Designing a minibinder against the flagellar assembly factor FliW

The target, bacterial FliW: MKIQTDYYGEVEYDQEDLVTISGGFFGFSDLTYYLPICLSEDEGSLLLMQSTEQPDIAFVVINPAFLSPDYSPILSQEELACLDVSDSGELSYYALCVIRNNYLENTVNMKCPLAINPKTRKGKQVILENPDYGYRHKISSFPGMLEPPNTDDRSDGYADTAEKKE

The starting binder, 81 residues long: SRRELIELARDLARARLEAIYEEMGGGDEDVREQYERALKDIDRLFDVGDRSDDEEELREAVEWVDDILDRLERLARRRRR

The two are predicted to dock like this:
Amino acid sequence: MKIQTDYYGEVEYDQEDLVTISGGFFGFSDLTYYLPICLSEDEGSLLLMQSTEQPDIAFVVINPAFLSPDYSPILSQEELACLDVSDSGELSYYALCVIRNNYLENTVNMKCPLAINPKTRKGKQVILENPDYGYRHKISSFPGMLEPPNTDDRSDGYADTAEKKE
Amino acid sequence: SRRELIELARDLARARLEAIYEEMGGGDEDVREQYERALKDIDRLFDVGDRSDDEEELREAVEWVDDILDRLERLARRRRR
């Protein structure tokens, strides 16, 4: 199978690589078939979820456990049944990122993860009830994420140079 | 008032969404169904944010809706002719 993508041109994939997102991402509910493309060396902590239906639609997602190992979503019984599981711990979770020019401003939505049944590869974007999970957590605020490679200009405060138009 | 500001933000988000889908082909049944589904998603985000009584959570939900709308507007512009 082949698809056109904005970021990688033509990409070949096998049908079994697809993830089916029931009801799509919020705001994009007509797009349900996605190809996960690894963006990181550690295979699956950072993914591009490329729509196979619209070449210019893709979402950057991160495994939230990479940022916060104690991330523990609790889904409703209805949501669990929709995904053919009996427990929230049976699912894989991916959180949408918003990528900025200044990487210190990158955010992750910990409140509305994509929950995927890894056996069926069916997923659903859910809204969690836990008040500790927000829509826009700065990725740089998580332990170990403040260490940019060899660019010292940001060590004393990220806002002054990167948020200004140069 | 807080309630008036929340409903204004919701009304503005709905109006933006409608304008986006009108540009995508407002008379087409498939486009209309896409609009109706997206509208439900946006209303759900506002409803969850409003229930929390936490003003920060509501503000974040509104900002997330704005992010969704910004992406949809870029998509609509790319598809115009």
């Amino acid at each position: 199978m082949k698809i056109q993508t904005d970021y990688y041109g033509e990409v070949e994939y096998d049908q079994e690589d697809l993830v089916t997102i029931s009801g799509g991402f919020f705001g994009f509910s007509d797009l349900t078939y996605y190809l996960p493309i690894c963006l990181s060396e550690d295979e699956g902590s950072l993914l591009l979820m490329q729509s196979t239906e619209q070449p210019d639609i893709a979402f950057v997602v991160i495994n939230p456990a990479f940022l916060s190992p104690d991330y523990s979503p609790i889904l409703s019984q209805e949501e669990l049944a929709c995904l053919d599981v009996s427990d929230s711990g049976e699912l894989s979770y991916y959180a949408l990122c918003v990528i900025r020019n200044n990487y210190l401003e990158n955010t992750v939505n910990m409140k509305c993860p994509l929950a995927i049944n890894p056996k069926t590869r069916k997923g659903k974007q859910v809204i969690l009830e836990n008040p500790d999970y927000g829509y826009r957590h700065k990725i740089s605020s998580f332990p170990g994420m403040l260490e940019p490679p060899n660019t010292d200009d940001r060590s004393d405060g990220y806002a002054d140079t990167a948020e200004k138009k140069e | 008032s807080r309630r008036e500001l929340i409903e204004l933000a919701r009304d503005l988000a709905r109006a933006r969404l409608e304008a986006i889908y009108e540009e995508m082909g407002g008379g087409d049944e498939d486009v209309r169904e896409q609009y109706e589904r997206a509208l439900k998603d946006i209303d759900r985000l506002f409803d969850v944010g409003d229930r929390s009584d936490d003003e920060e959570e509501l503000r974040e939900a509104v900002e997330w809706v704005d992010d969704i709308l910004d992406r949809l507007e870029r998509l609509a512009r790319r598809r115009r002719r």

The binder meets FliW with its second and third helices. Helix 2 runs past the target loop from Phe26 to Asp30 and reaches target Ile127. Helix 3 stretches from target Lys111, Tyr135 and Arg136, across Phe26 and Phe28, to the strand holding Ile57, Ala58 and Phe59. All structures and binding outcomes here are predictions, and none has been checked by experiment.

1. Q: What does Asp41Leu, in helix 2 of the binder, do to the starting design? A: Predicted binding is reduced. Asp41 packs against target Phe26 and hydrogen bonds to the backbone of target Gly27, while the leucine variant cannot be placed reliably on FliW. Leucine could suit an aromatic neighbour, but its side chain cannot form a hydrogen bond, which probably matters here. The change is dropped.

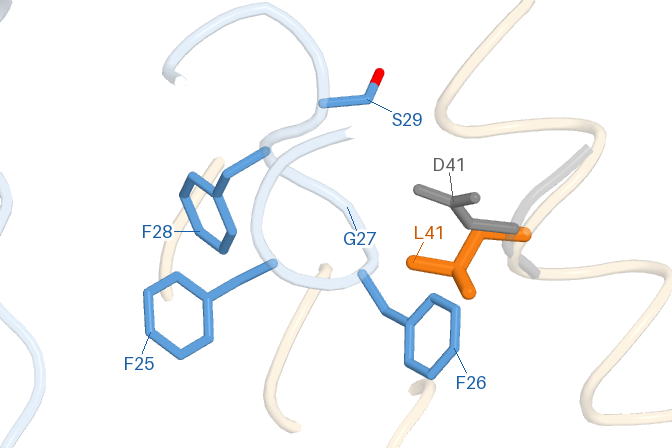
Asp41Leu, laid onto the earlier design's pose beside target Phe26 and Gly27, with the old side chain gray, the new one orange and target residues blue. The close-ups each come from a single predicted structure, whose polar contacts are dashed; the text follows the consensus of the predictions, so the two can differ.

2. Q: How does the design fare with Arg71Glu and Leu72Met together in helix 3? A: Predicted affinity is lower, and neither change is kept. Arg71 lies against target Phe28 and Phe59 and hydrogen bonds to the backbone of target Ala58, while Leu72 also touches Phe28. The variant has no dependable pose. Glutamate is shorter than arginine and cannot donate a hydrogen bond, so it is a plausible cause, but this trial cannot separate the two changes.

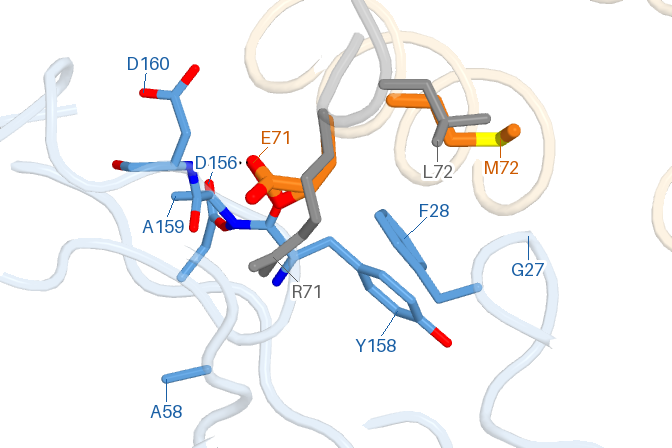
Arg71Glu and Leu72Met near target Gly27, Phe28 and Ala58.

3. Q: What follows from Trp64Phe in helix 3? A: Predicted binding is improved. The tryptophan touches target Leu96, Val98, Asn109 and Tyr135, and in this model the phenylalanine keeps only Tyr135. Lost contacts do not explain a gain, though the smaller ring may let the helix settle more comfortably. The variant becomes the best design so far.

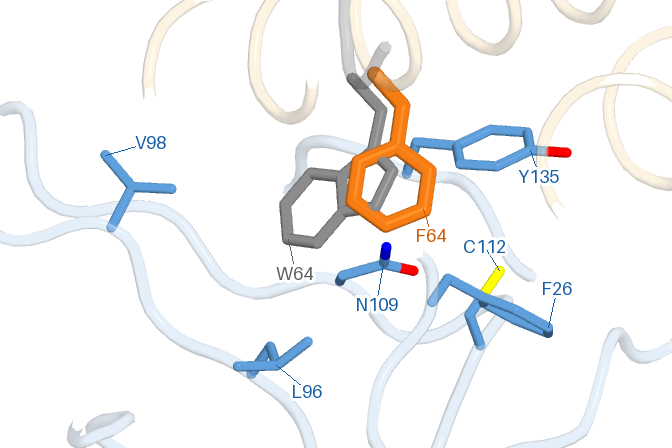
Trp64Phe among target Phe26, Leu96, Val98, Asn109 and Tyr135.

4. Q: What happens when Glu33Val in helix 2 is paired with Arg71Lys in helix 3? A: The pair is predicted to stabilize the complex, and both changes join the best design so far. Position 33 has no lasting contact with FliW in either form. Lys71, like the arginine, lies against target Phe28 and Phe59 and bonds to the Ala58 backbone, as a long chain ending in a hydrogen bond donor can. The contacts leave the gain unexplained, and neither change can be credited alone.

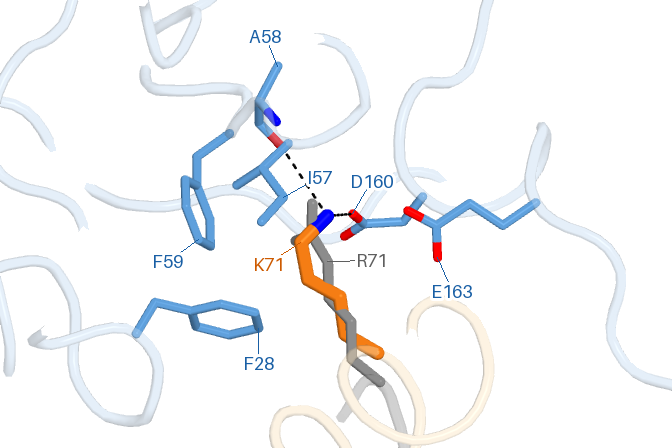
Arg71Lys beside target Phe28, Ala58 and Phe59.

5. Q: What is the effect of Glu57Val, early in helix 3? A: Predicted affinity is much lower. Glu57 rests against target Lys111 and forms a salt bridge with it, whereas valine only grazes target Tyr135. Binder Arg37 gains a contact with target Ser29, but that appears poor compensation for the lost charge pair. Glu57 stays.

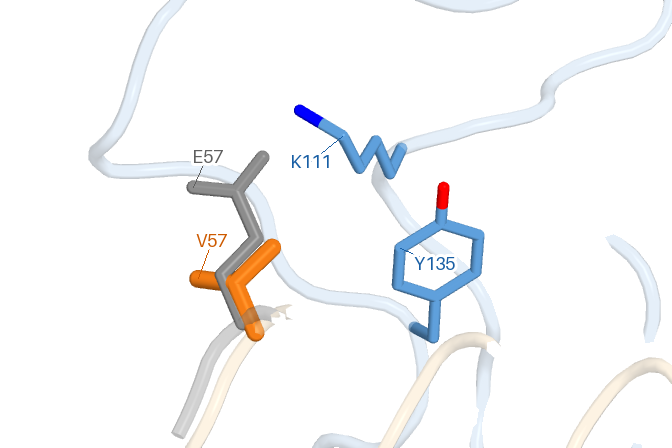
Glu57Val with target Lys111 and Tyr135.

6. Q: How does the complex respond to Leu45Lys in helix 2? A: Predicted binding is sharply reduced. In the best design so far, Leu45 packs against target Ile127, and with lysine no convincing pose emerges. A charged group is probably costly at this hydrophobic contact, although the side chain's shape may matter too. The leucine is retained.

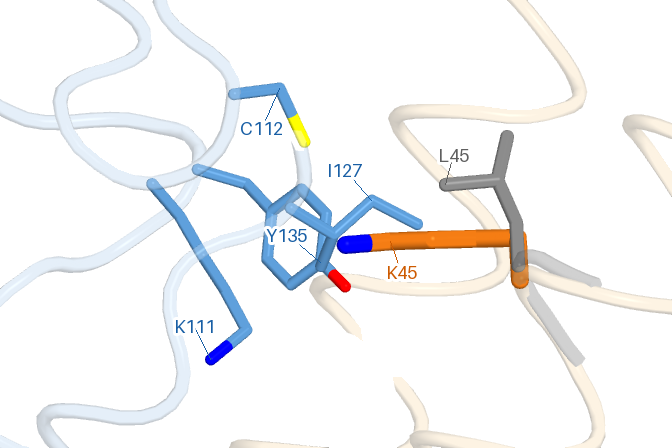
Leu45Lys, laid onto the earlier design's pose, near target Lys111, Cys112, Ile127 and Tyr135.

7. Q: What comes of Glu63Asp in helix 3? A: Predicted binding is essentially unchanged. Aspartate, like glutamate, lies against target Arg136 and forms a salt bridge with it, and elsewhere binder Gln34 picks up a hydrogen bond to target Asp30. The flexible arginine can apparently meet an acid of either length. The best design so far keeps Glu63.

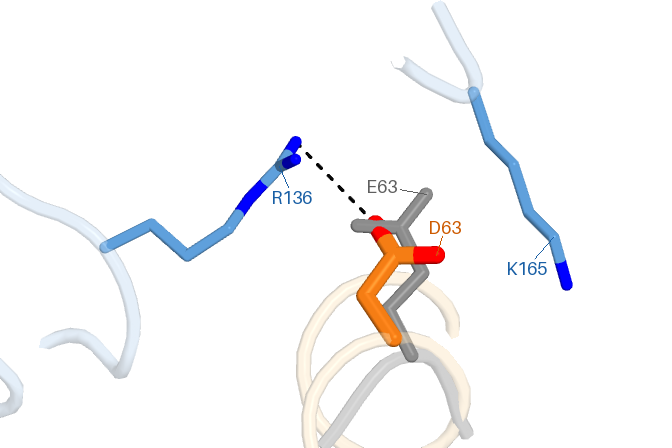
Glu63Asp with target Arg136 and Lys165.

8. Q: Where do Glu60Leu and Arg74Met, both in helix 3, take the design? A: They are predicted to destabilize the complex and are set aside. Leu60 still touches target Tyr135 but loses the glutamate's hydrogen bond to its backbone. Arg74 bonds to the backbone of target Asp160 and lies against Glu163 and Lys164 near FliW's C terminus, while methionine merely brushes target Lys165. Binder Leu75 gains a contact with target Gln54. Each change removes a hydrogen bond, so either or both could be responsible.

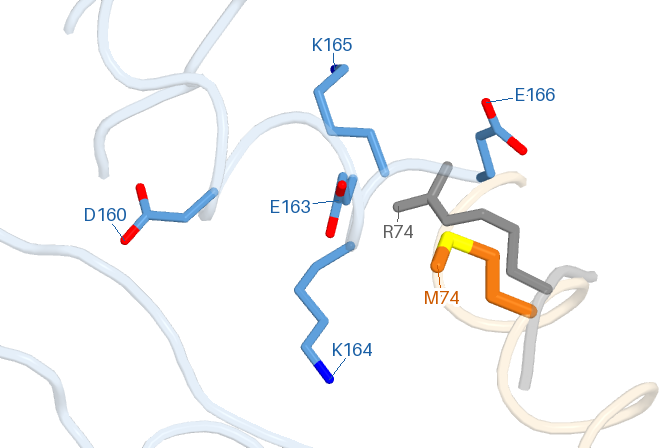
Arg74Met near target Asp160, Glu163, Lys164 and Lys165.

9. Q: What does Leu72Met do on its own? A: Predicted affinity stays about the same, and Leu72 remains. Methionine keeps the contact with target Phe28 and also reaches Gly27, while binder Arg78 loses its salt bridge to target Asp6. Either hydrophobic side chain seems to serve. This points to Arg71Glu as the likelier cause of the loss in trial 2, although the surrounding design has changed since then.

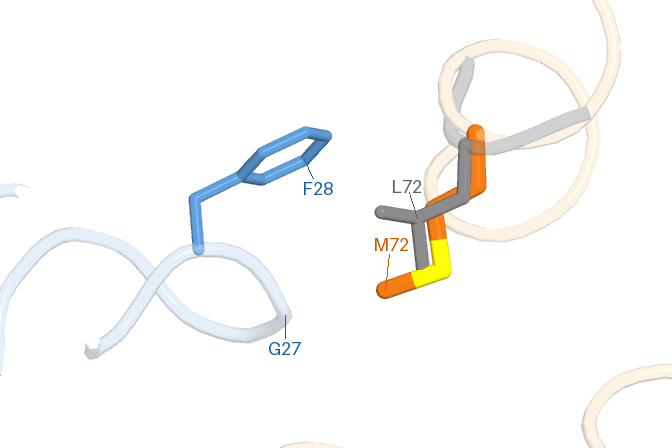
Leu72Met beside target Gly27 and Phe28.

10. Q: What is the result of Asp41Glu? A: Predicted affinity is far lower, and the change is discarded. The aspartate's contact with target Phe26 and its bond to the Gly27 backbone give way to a model with no trustworthy pose. Glutamate has the same charge and is just one carbon longer. Taken with the leucine in trial 1, this suggests that the position needs both a polar group and a short reach.

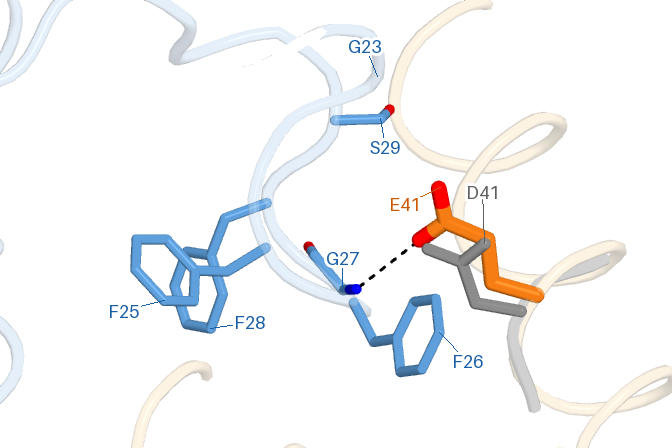
Asp41Glu beside the target loop from Phe25 to Ser29.

11. Q: What if Asp41Glu is combined with Val48Ala, farther along helix 2? A: Predicted binding is greatly reduced, so neither is adopted. Here Glu41 touches target Phe26 but lacks the hydrogen bond to Gly27, and Ala48 touches target Ile127 as the valine does. Binder Glu60 also loses its bond to the target Tyr135 backbone, and binder Arg79 its bond to target Gln54. Since Asp41Glu alone causes a large predicted loss, the effect of Val48Ala remains unknown.

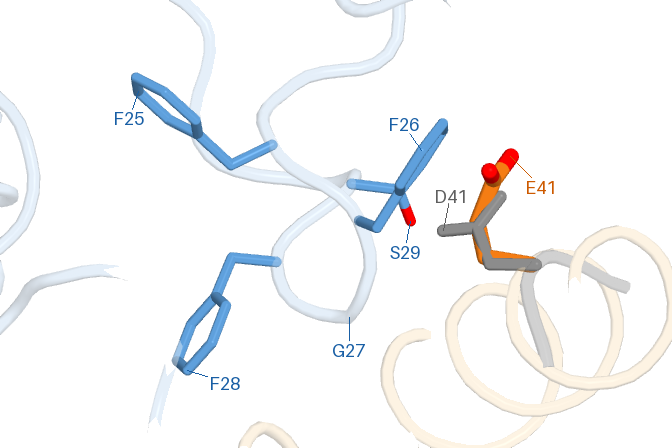
Asp41Glu with target Phe25, Phe26, Gly27, Phe28 and Ser29.

12. Q: How does Leu45Met compare with the best design so far? A: It is predicted to destabilize the complex strongly. Leucine sits against target Ile127, but the methionine variant finds no reliable placement. Methionine is hydrophobic and uncharged, so charge cannot be the whole story behind the two results at this position. Both replacements are long and unbranched, which suggests that leucine's compact, branched shape matters, whether for the interface or for the binder's own packing. Leu45 stays.

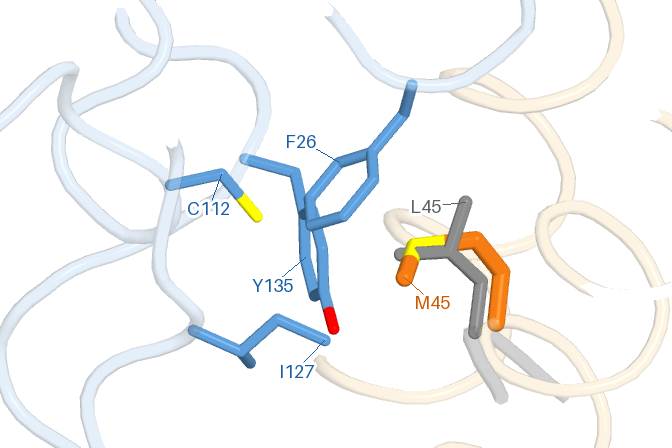
Leu45Met near target Phe26, Cys112, Ile127 and Tyr135.

13. Q: What happens with Gln34Lys in helix 2 and Phe64Asn in helix 3? A: Predicted affinity is much lower, and both are left behind. Lys34 keeps the glutamine's contact with target Asp30 and adds a salt bridge, and binder Asp67 gains another with target Arg100. In the best design so far, Phe64 nestles among target Phe26, Leu96, Cys112 and Tyr135, of which asparagine keeps only Tyr135. Lost hydrophobic packing probably outweighs the new charge pairs, though neither change is tested alone.

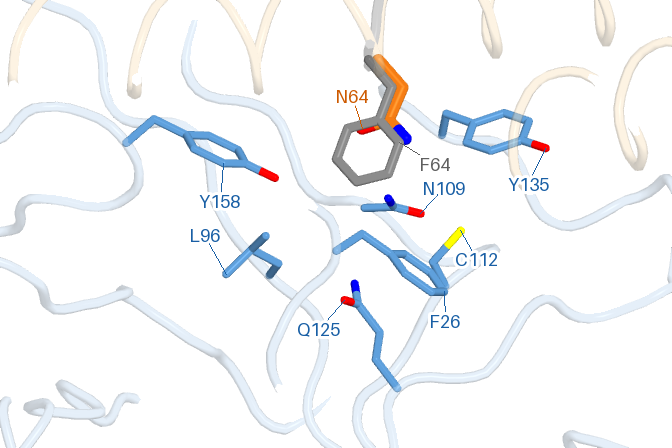
Phe64Asn among target Phe26, Leu96, Cys112 and Tyr135.

14. Q: What does Ala61Lys bring to helix 3? A: Predicted binding is reduced, and the alanine is kept. Both side chains touch target Tyr135, but other contacts shift. Binder Arg37, Glu57 and Leu72 gain contacts with target Ser29, Tyr135 and Gly27, respectively. Meanwhile binder Phe64 leaves target Cys112, and binder Arg79 loses its bond to target Gln54. The bulkier residue may nudge the helix out of its preferred seat.

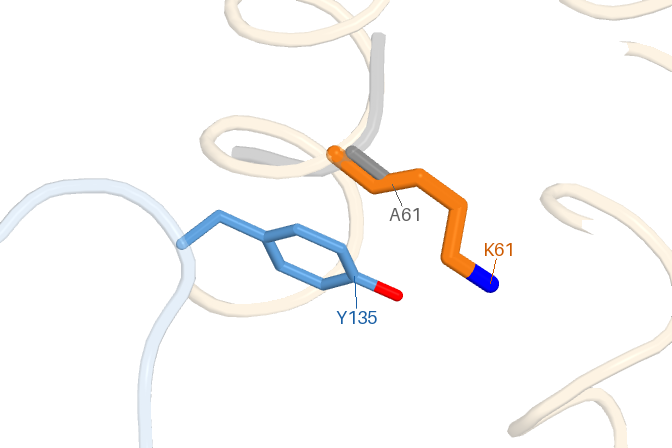
Ala61Lys beside target Tyr135.

15. Q: How does the design respond to Arg37Gly in helix 2? A: Predicted affinity is higher, and this becomes the best design so far. By this stage Arg37 only skims target Ser29, and glycine does the same. Elsewhere, binder Arg74 comes to rest against target Asp160. Glycine usually weakens a helix, and the local contacts do not explain the gain. Removing a large, little-used side chain may allow a small adjustment in the pose.

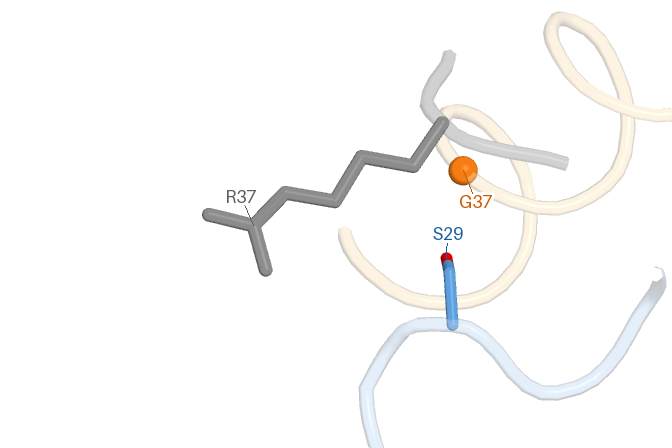
Arg37Gly beside target Ser29.

16. Q: What is the effect of Lys40Arg in helix 2? A: Predicted binding is about unchanged. Neither side chain makes a persistent contact with FliW, and both are long and positively charged, so the target probably sees little difference. Lys40 stays.

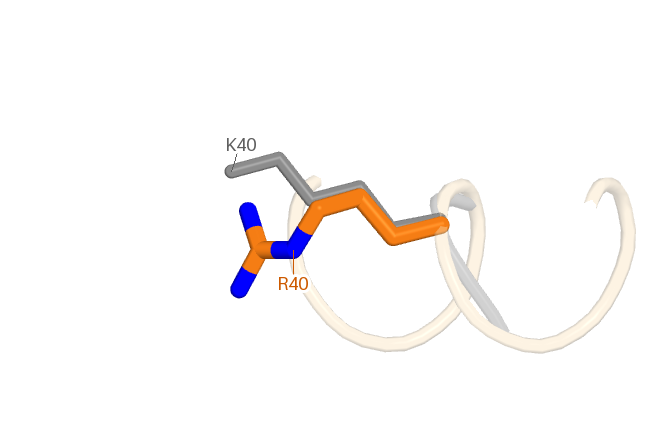
Lys40Arg, with no target residue close enough to be drawn.

The best design overall is the one from trial 15, carrying Glu33Val, Arg37Gly, Trp64Phe and Arg71Lys. Its interface is modelled with confidence, and its predicted affinity is far higher than that of the starting design.

Its sequence: SRRELIELARDLARARLEAIYEEMGGGDEDVRVQYEGALKDIDRLFDVGDRSDDEEELREAVEFVDDILDKLERLARRRRR

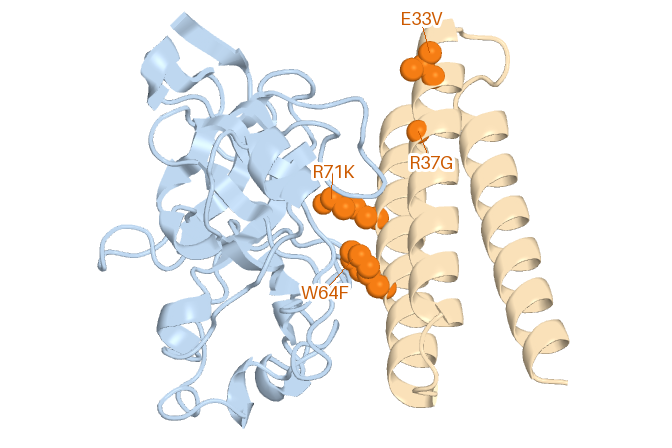
The whole final complex, with the target pale blue, the binder pale orange and the side chains that differ from the start as orange spheres.

What does FliW want from a binder? On helix 2, the predictions favor aspartate at binder position 41, reaching the target Gly27 backbone, and leucine at 45, near target Ile127. On helix 3, they favor phenylalanine at binder position 64, which in the final model lies against target Phe26, Tyr135 and Tyr158, and a small residue at 61. Binder position 71 appears to suit a long, positive side chain: the final lysine lies against target Phe28, Phe59 and Tyr158, bonds to the Ala58 and Gly157 backbones, and pairs with Asp156. Leucine or methionine serves at binder position 72.

Around this core, the predictions favor glutamate at binder position 57 for target Lys111 and accept either acid at 63 for target Arg136. Binder Glu60 and Arg74, which bond to the target backbone, seem worth keeping, though they are only tested together. Binder position 37 needs no side chain. The changes to avoid are a longer or nonpolar residue at 41, a long unbranched one at 45, loss of the acid at 57 and lysine at 61. On the less direct evidence of paired changes, so are a small polar residue at 64 and an acid at 71.